The starting design was an 88-residue minibinder directed at a MarR family transcriptional regulator from an Acidimicrobiia bacterium. It lay against a mostly helical face of the target.

Target: MAADASRLGIDVWESMLRVHAALVPVLAGEVEAQTRLPLSWYDVLFELNSTDGKRLRMQDLGDRVVLSRTRVSRIVDEMVEAGLVEKSPDPEDGRASLAIITRNGRATLRRAAPVYLKAIDEHFTTHLQERELQALQSGLQRILDSLTPKTTGSTNEQPRVLKR

Starting design: SARRELYDRLLDILARAYAEVVEDAESEEERRRLRENYEAYKEEIEERLRRGEEVTESKVRRFKRFVNVFMGDFGRGDAEEWVRILLR

Modelled complex:
């Protein structure tokens, strides 16, 4: 009983890793092909747009998209050059920077989001029964709850590619 | 009731998302399509309330995060389907 459950757990874990590794390139490729938007840029736009002020401190943005401060800064600078985001000093703390989604950034996100969600539906969701999806959601949420302090924001409501 | 309160929040979220997205619109044709999508979303939400369907706090939060990104999907012609997905 316990040995059988442990073996199944290892098999499931390995399958999750393989599915993630196989799906990430497919989803990213389809989104980029149809919208010209890298998924990392999508994640930035989505998190900024999800806030009431349409902005986040760079530190908070990095936490939400689960990227290093250096990598987030580089991506945001590229997106500023593309007109999707603006940077501004934080008026409350001049040493901090805010990333602010622009009107073009919001329009780009609105075009890309349906493509991404339909790609997830086509390549992931349709292969699973409703009961299987519910079991996965329940189990995965318990694991996330065990790892996450209760003050973390709800950044995972948008399906997105997990980082390794 | 708690259910009605959650549905009232869904309708408020929808209205605010519509106002935000329509302000970004650049043509009268786009505004017309946004109005059509808004009305379709609203009708679906109201129909769910009339049917007495349960809705959870987590679904309301998910709806808030996504609804304004689906409001302008004119080429898909399927705003009602997106409401069903978001509130599933």
């Amino acid at each position: 009983m316990a040995a059988d459950a442990s073996r199944l757990g290892i098999d499931v874990w390995e399958s999750m890793l393989r599915v993630h590794a196989a799906l990430v390139p497919v989803l990213a490729g389809e989104v980029e092909a149809q919208t010209r938007l890298p998924l990392s840029w999508y994640d930035v736009l989505f998190e900024l747009n999800s806030t009431d002020g349409k902005r986040l401190r760079m530190q908070d943005l990095g936490d939400r998209v689960v990227l290093s401060r250096t990598r987030v800064s580089r991506i945001v600078d590229e997106m500023v050059e593309a007109g999707l985001v603006e940077k501004s000093p934080d008026p409350e703390d001049g040493r901090a920077s805010l990333a602010i989604i622009t009107r073009n950034g919001r329009a780009t996100l609105r075009r890309a989001a349906p493509v991404y969600l339909k790609a997830i539906d086509e390549h992931f969701t349709t292969h699973l029964q409703e009961r299987e999806l519910q079991a996965l959601q329940s189990g995965l949420q318990r694991i996330l709850d065990s790892l996450t302090p209760k003050t973390t924001g709800s950044t995972n409501e948008q399906p997105r590619v997990l980082k390794r | 009731s708690a259910r009605r309160e959650l549905y009232d929040r869904l309708l408020d979220i929808l209205a605010r998302a519509y106002a935000e997205v329509v302000e970004d619109a650049e043509s009268e044709e786009e505004r017309r399509r946004l109005r059509e999508n808004y009305e379709a979303y609203k009708e679906e939400i109201e129909e769910r309330l009339r049917r007495g369907e349960e809705v959870t706090e987590s679904k309301v939060r998910r709806f808030k995060r996504f609804v304004n990104v689906f409001m302008g999907d004119f080429g898909r012609g399927d705003a009602e389907e997106w409401v069903r997905i978001l509130l599933r």

On binder helix 1, Asp24 formed salt bridges with target Arg103, Arg106 and Arg110, while Glu20 paired with target Lys54. Helix 3 placed Lys64 and Arg65 against target Asp52 and Glu47. It also laid Phe66, Val69 and Phe70 along a nonpolar stretch comprising target Phe46, Leu109, Ala113, Pro114 and Leu117, the last two also touched by Trp82 of binder helix 4.

Nothing here was made or measured, and all structures and binding effects were computed. Each mutant was compared with the working design, meaning the best one up to that point.

## Mutant 1: R65F

Binder Arg65, on helix 3, packed against target Phe46 and formed a salt bridge with Glu47, although it lay near the like-charged Arg64. Here R65F lowered predicted binding. The mutant could not be placed reliably on the target. Phenylalanine cannot pair with Glu47, and that loss probably outweighed any relief from repulsion.

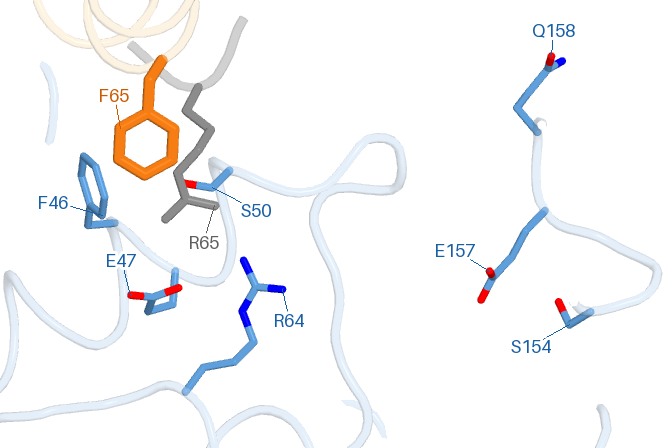
R65F near target Phe46, Glu47 and Arg64, with the old side chain in gray, the new one in orange and target residues in blue. Each close-up shows one of several predicted models, with close polar atoms joined by dashes; the text counts only contacts that most of the models share.

## Mutant 2: D24Q

Binder Asp24, on helix 1, paired with target Arg103, Arg106 and Arg110 and made a backbone hydrogen bond to Arg103. With D24Q, the predicted hold on the target was far looser. No dependable binding arrangement emerged. Glutamine is polar but neutral, so the arginine cluster was presumably left without its central countercharge.

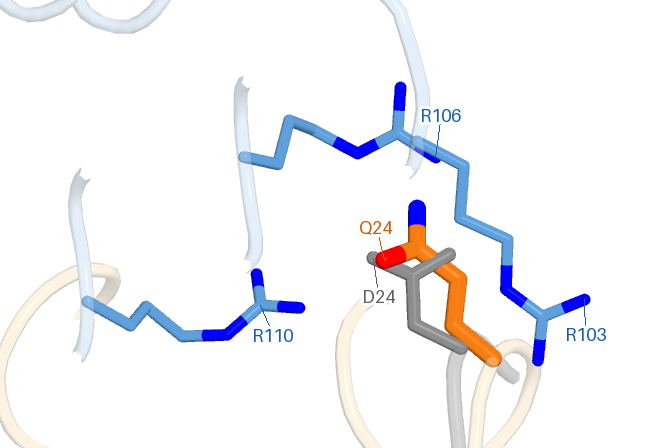
D24Q laid onto the earlier design's pose, with target Arg103, Arg106 and Arg110.

## Mutant 3: R65D

R65D reversed the charge of the binder arginine that contacted target Phe46 and Glu47. The mutation seemed to hurt predicted binding, and the position of the binder became uncertain. Aspartate might in principle have suited target Arg64, but it was likely repelled by Glu47 and offered little surface to Phe46.

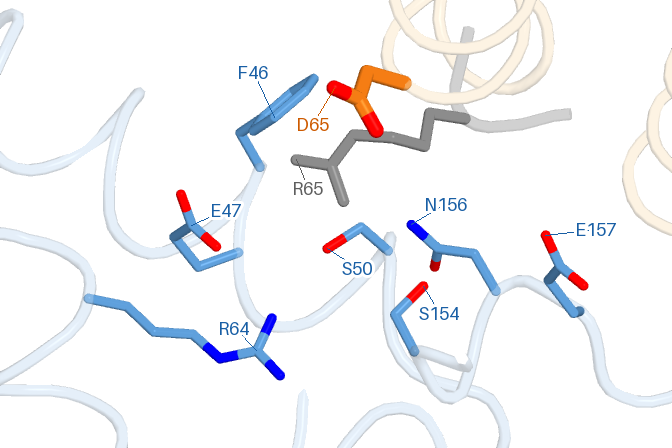
R65D with target Phe46, Glu47 and Arg64.

## Mutant 4: F70Y

Binder Phe70, on helix 3, rested on target Ala113, Pro114 and Leu117. For predicted binding, F70Y was beneficial, and this mutant became the working design.

Tyr70 retained Ala113 and Leu117 but no longer touched Pro114. Elsewhere, binder Asn68 gained a hydrogen bond to target Arg110, and binder Val69 reached target Phe46. The added hydroxyl had no evident partner in this structure, so the gain may have come from helix 3 settling differently while keeping an aromatic ring in place.

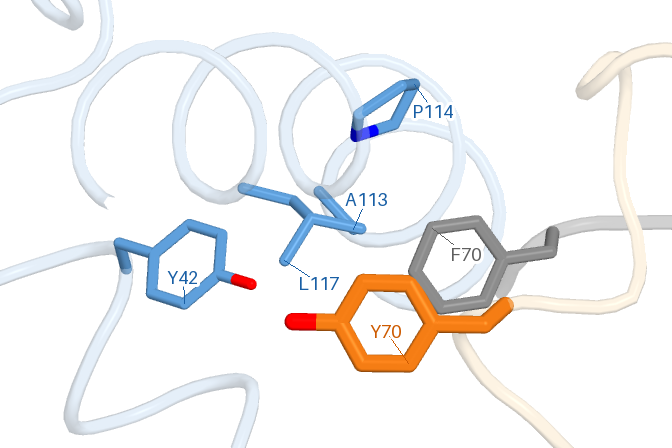
F70Y with target Tyr42, Ala113, Pro114 and Leu117.

## Mutant 5: V69T

Binder Val69, on helix 3, now packed against target Phe46, Leu109 and Ala113. V69T was predicted to be affinity-enhancing and was carried forward alongside F70Y.

Thr69 kept Phe46 and Leu109, gave up Ala113 and formed a hydrogen bond to target Asn49. Threonine has nearly the shape of valine, with a hydroxyl replacing one methyl group. It probably suited a site where nonpolar packing bordered a polar partner.

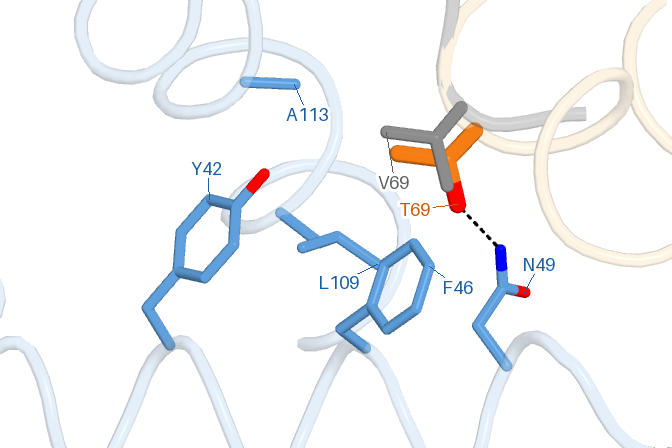
V69T with target Phe46, Asn49, Leu109 and Ala113.

## Mutant 6: Y70I

In the updated working design, binder Tyr70 packed on target Ala113 and Leu117 and also formed a hydrogen bond to Tyr42. When the binder was modified through Y70I, its predicted affinity fell sharply. No trustworthy complex was obtained. Isoleucine is hydrophobic but shorter and branched near the backbone, and it probably could not replace the broad, flat ring.

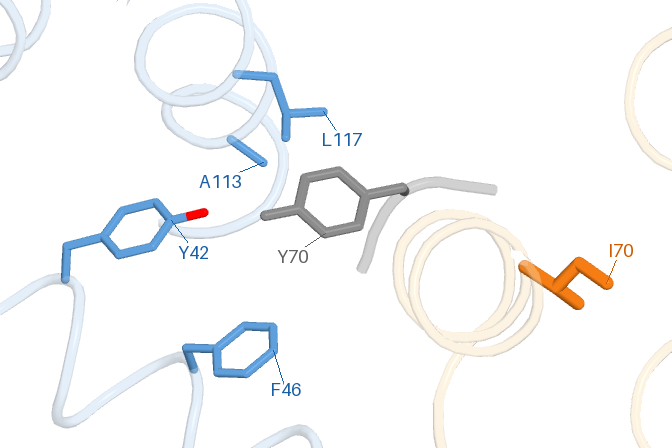
Y70I laid onto the earlier design's pose, with target Tyr42, Ala113 and Leu117.

## Mutant 7: K64L

Binder Lys64, on helix 3, formed a salt bridge with Asp52 in a target loop. Here K64L greatly lowered predicted binding, leaving the placement of the binder unresolved. Leucine offers nothing to a carboxylate, which suggested that this ion pair helped to anchor the helix.

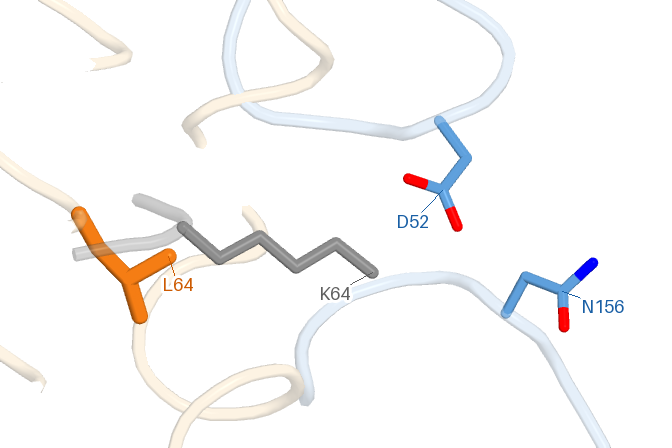
K64L laid onto the earlier design's pose, with target Asp52.

## Mutant 8: F66H

Binder Phe66, on helix 3, packed against target Phe46. With F66H, the predicted hold was neither tighter nor looser, and the mutation was not retained. His66 made the same contact, so a smaller, more polar ring was apparently sufficient here.

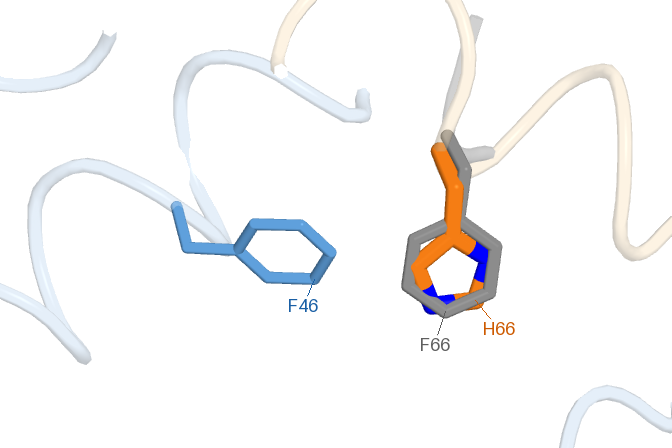
F66H with target Phe46.

## Mutant 9: R88H

Arg88, the last residue of the binder, only grazed target Glu130 and Gln134. R88H seemed not to matter for predicted binding and was set aside. His88 settled against Gln134, but a contact at a presumably mobile chain end may have been worth little.

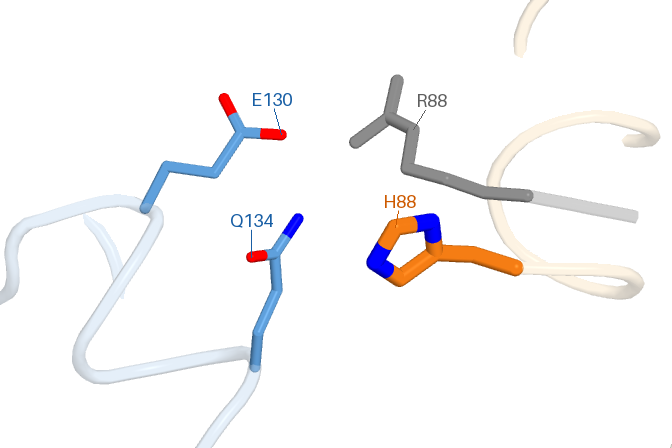
R88H with target Glu130 and Gln134.

## Mutant 10: R88Y

R88Y placed a larger ring at the same terminal position, where binder Arg88 lay loosely beside target Glu130 and Gln134. For predicted binding, the mutation was inconsequential, and arginine was kept. Tyr88 merely brushed Gln134, consistent with a peripheral site that had little side-chain preference.

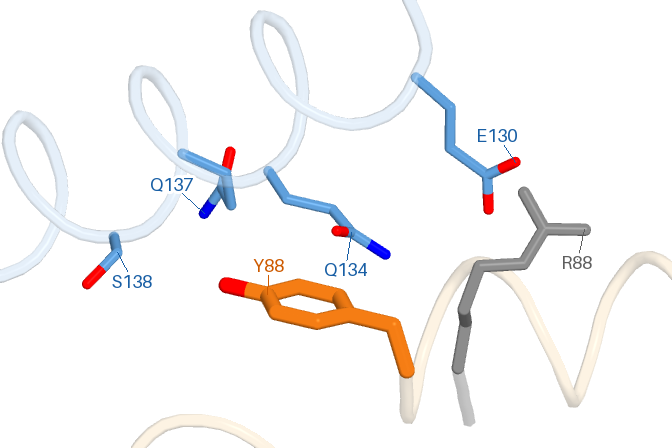
R88Y with target Glu130, Gln134 and Gln137.

## Mutant 11: T69F

Binder Thr69 packed on target Phe46 and Leu109 and formed a hydrogen bond with Asn49. T69F was predicted to be strongly affinity-reducing. The mutant found no convincing position on the target. Phenylalanine removed the hydroxyl and was probably too bulky for a space that had accommodated valine and threonine.

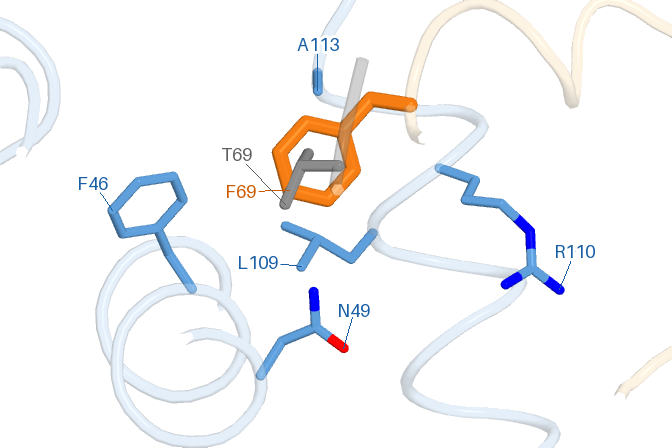
T69F with target Phe46, Asn49, Leu109 and Ala113.

## Mutant 12: D24P

Binder Asp24 still engaged target Arg103, Arg106 and Arg110. Through D24P, the predicted affinity of the binder fell steeply, and the complex could not be modelled with confidence. Like glutamine, proline removed the negative charge. It also lacks a backbone amide hydrogen and may have distorted the end of helix 1.

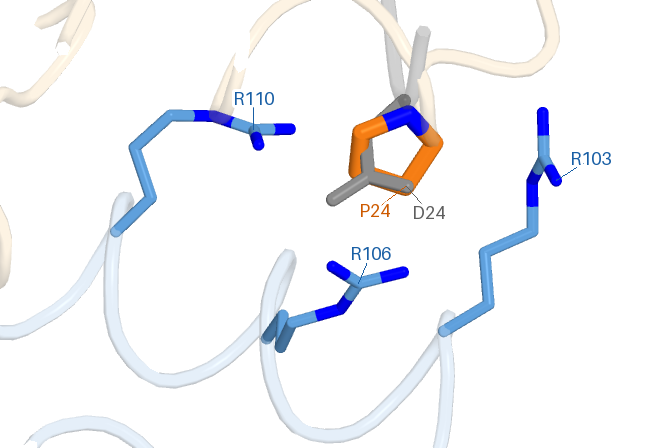
D24P with target Arg103, Arg106 and Arg110.

## Mutant 13: D73V

Binder Asp73, in the loop after helix 3, lay against target Pro114. Here D73V raised predicted binding, and it joined F70Y and V69T in the working design.

Val73 touched the same proline, so a new partner did not account for the gain. The likely cause was a better chemical match. A carboxylate is costly to shield from water against a nonpolar ring, whereas valine packs there readily.

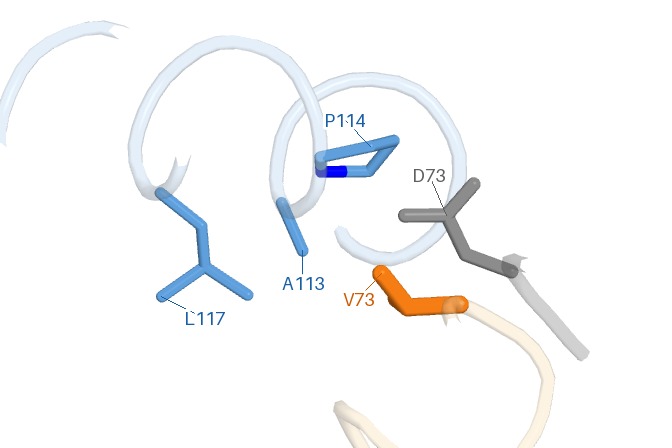
D73V with target Ala113, Pro114 and Leu117.

## Mutant 14: D24Q

D24Q was revisited in the new working design, where binder Asp24 retained its salt bridges to target Arg103, Arg106 and Arg110. The predicted hold on the target was looser.

This time the binder kept a defined position. Gln24 packed against all three arginines and formed hydrogen bonds to Arg106 and Arg110. Binder Tyr70 gained a hydrogen bond to target Tyr42 and packing on Phe46, while binder Asn68 lost its bond to Arg110. The mutations adopted since the earlier attempt may have softened the penalty, but neutral hydrogen bonds apparently did not replace ion pairs.

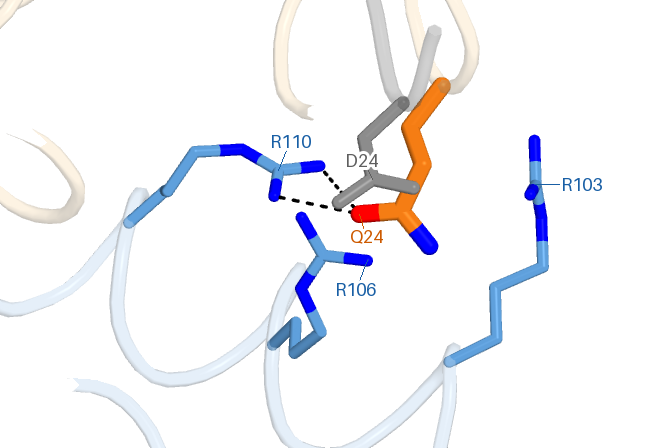
D24Q with target Arg103, Arg106 and Arg110.

## Mutant 15: R65N

R65N put a short, neutral amide in place of binder Arg65, which spanned target Phe46 and Glu47. It seemed to hurt predicted binding severely, and no reliable arrangement was found. Aromatic, acidic and neutral polar replacements had now all fared worse, suggesting that the site needed the combined reach and positive charge of arginine.

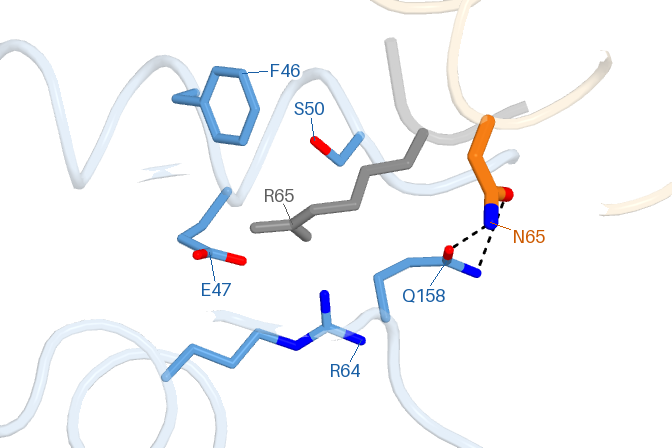
R65N with target Phe46, Glu47 and Arg64.

## Mutant 16: S58N

Binder Ser58, on helix 3, made only glancing contact with target Gln141 and Asp145. For predicted binding, S58N was inconsequential, and serine was retained. Asn58 did form a hydrogen bond to Asp145. At the edge of an interface, such a bond may simply replace one made with water.

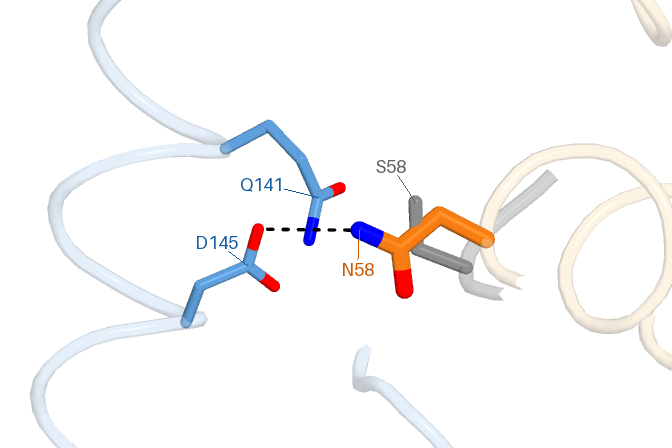
S58N with target Gln141 and Asp145.

## Mutant 17: Y70M

Binder Tyr70 packed on target Ala113 and Leu117. Y70M was predicted to be affinity-reducing.

Met70 reached both residues, and binder Trp82 gained packing on Leu117, so the contacts alone did not explain the decline. Together with the isoleucine result, it suggested that a rigid aromatic ring fitted this surface better than a nonaromatic hydrophobic side chain.

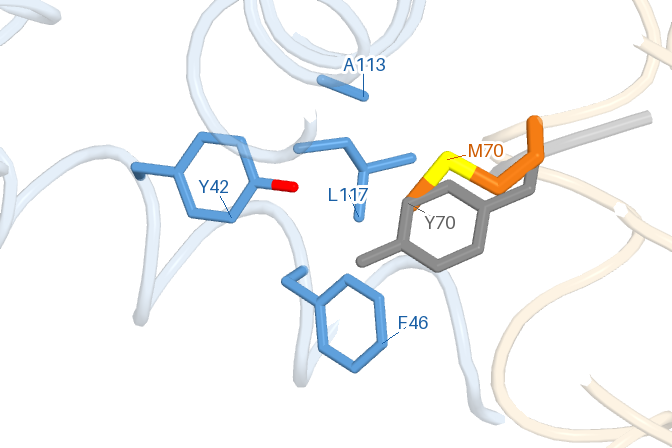
Y70M with target Tyr42, Ala113 and Leu117.

## Mutant 18: T69M

Binder Thr69 combined packing on target Phe46 and Leu109 with a hydrogen bond to Asn49. When the binder was modified through T69M, its predicted affinity fell sharply.

Met69 touched Phe46 and Ala113 but lost Leu109 and the Asn49 bond, and binder Tyr70 lost contact with Ala113. As with phenylalanine, the larger side chain probably crowded the site, here disturbing its neighbor as well.

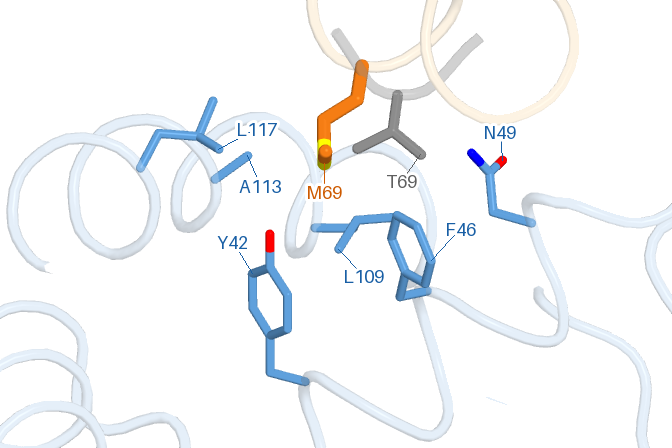
T69M with target Phe46, Asn49, Leu109 and Ala113.

## Final design and target preferences

The best design carried F70Y, V69T and D73V. Its predicted binding was far better than that of the starting design, and its interface was modelled with confidence.

Final design: SARRELYDRLLDILARAYAEVVEDAESEEERRRLRENYEAYKEEIEERLRRGEEVTESKVRRFKRFVNTYMGVFGRGDAEEWVRILLR

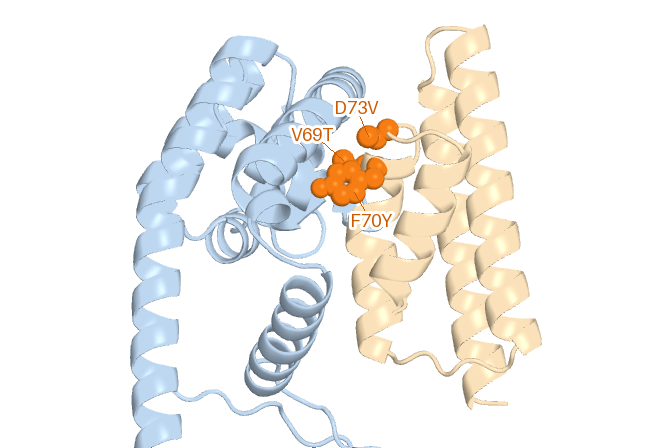
The whole final complex, with the target in pale blue, the binder in pale orange and side chains that differ from the start as orange spheres.

The predictions favored charged anchors around a closely fitted, largely nonpolar patch. The anchors were binder Asp24 against target Arg103, Arg106 and Arg110, binder Lys64 against target Asp52, and binder Arg65 against target Glu47 and Phe46. Within the patch, binder position 69 preferred a small side chain with a hydroxyl for target Asn49. Position 70 preferred an aromatic ring, ideally tyrosine, over target Ala113 and Leu117, and position 73 preferred nonpolar valine to aspartate against target Pro114.

Binder position 66 accepted either ring tested, and positions 58 and 88 tolerated the substitutions tried without benefit. The predictions argued against removing or reversing the anchor charges, adding bulk at position 69, or giving up the aromatic ring at position 70.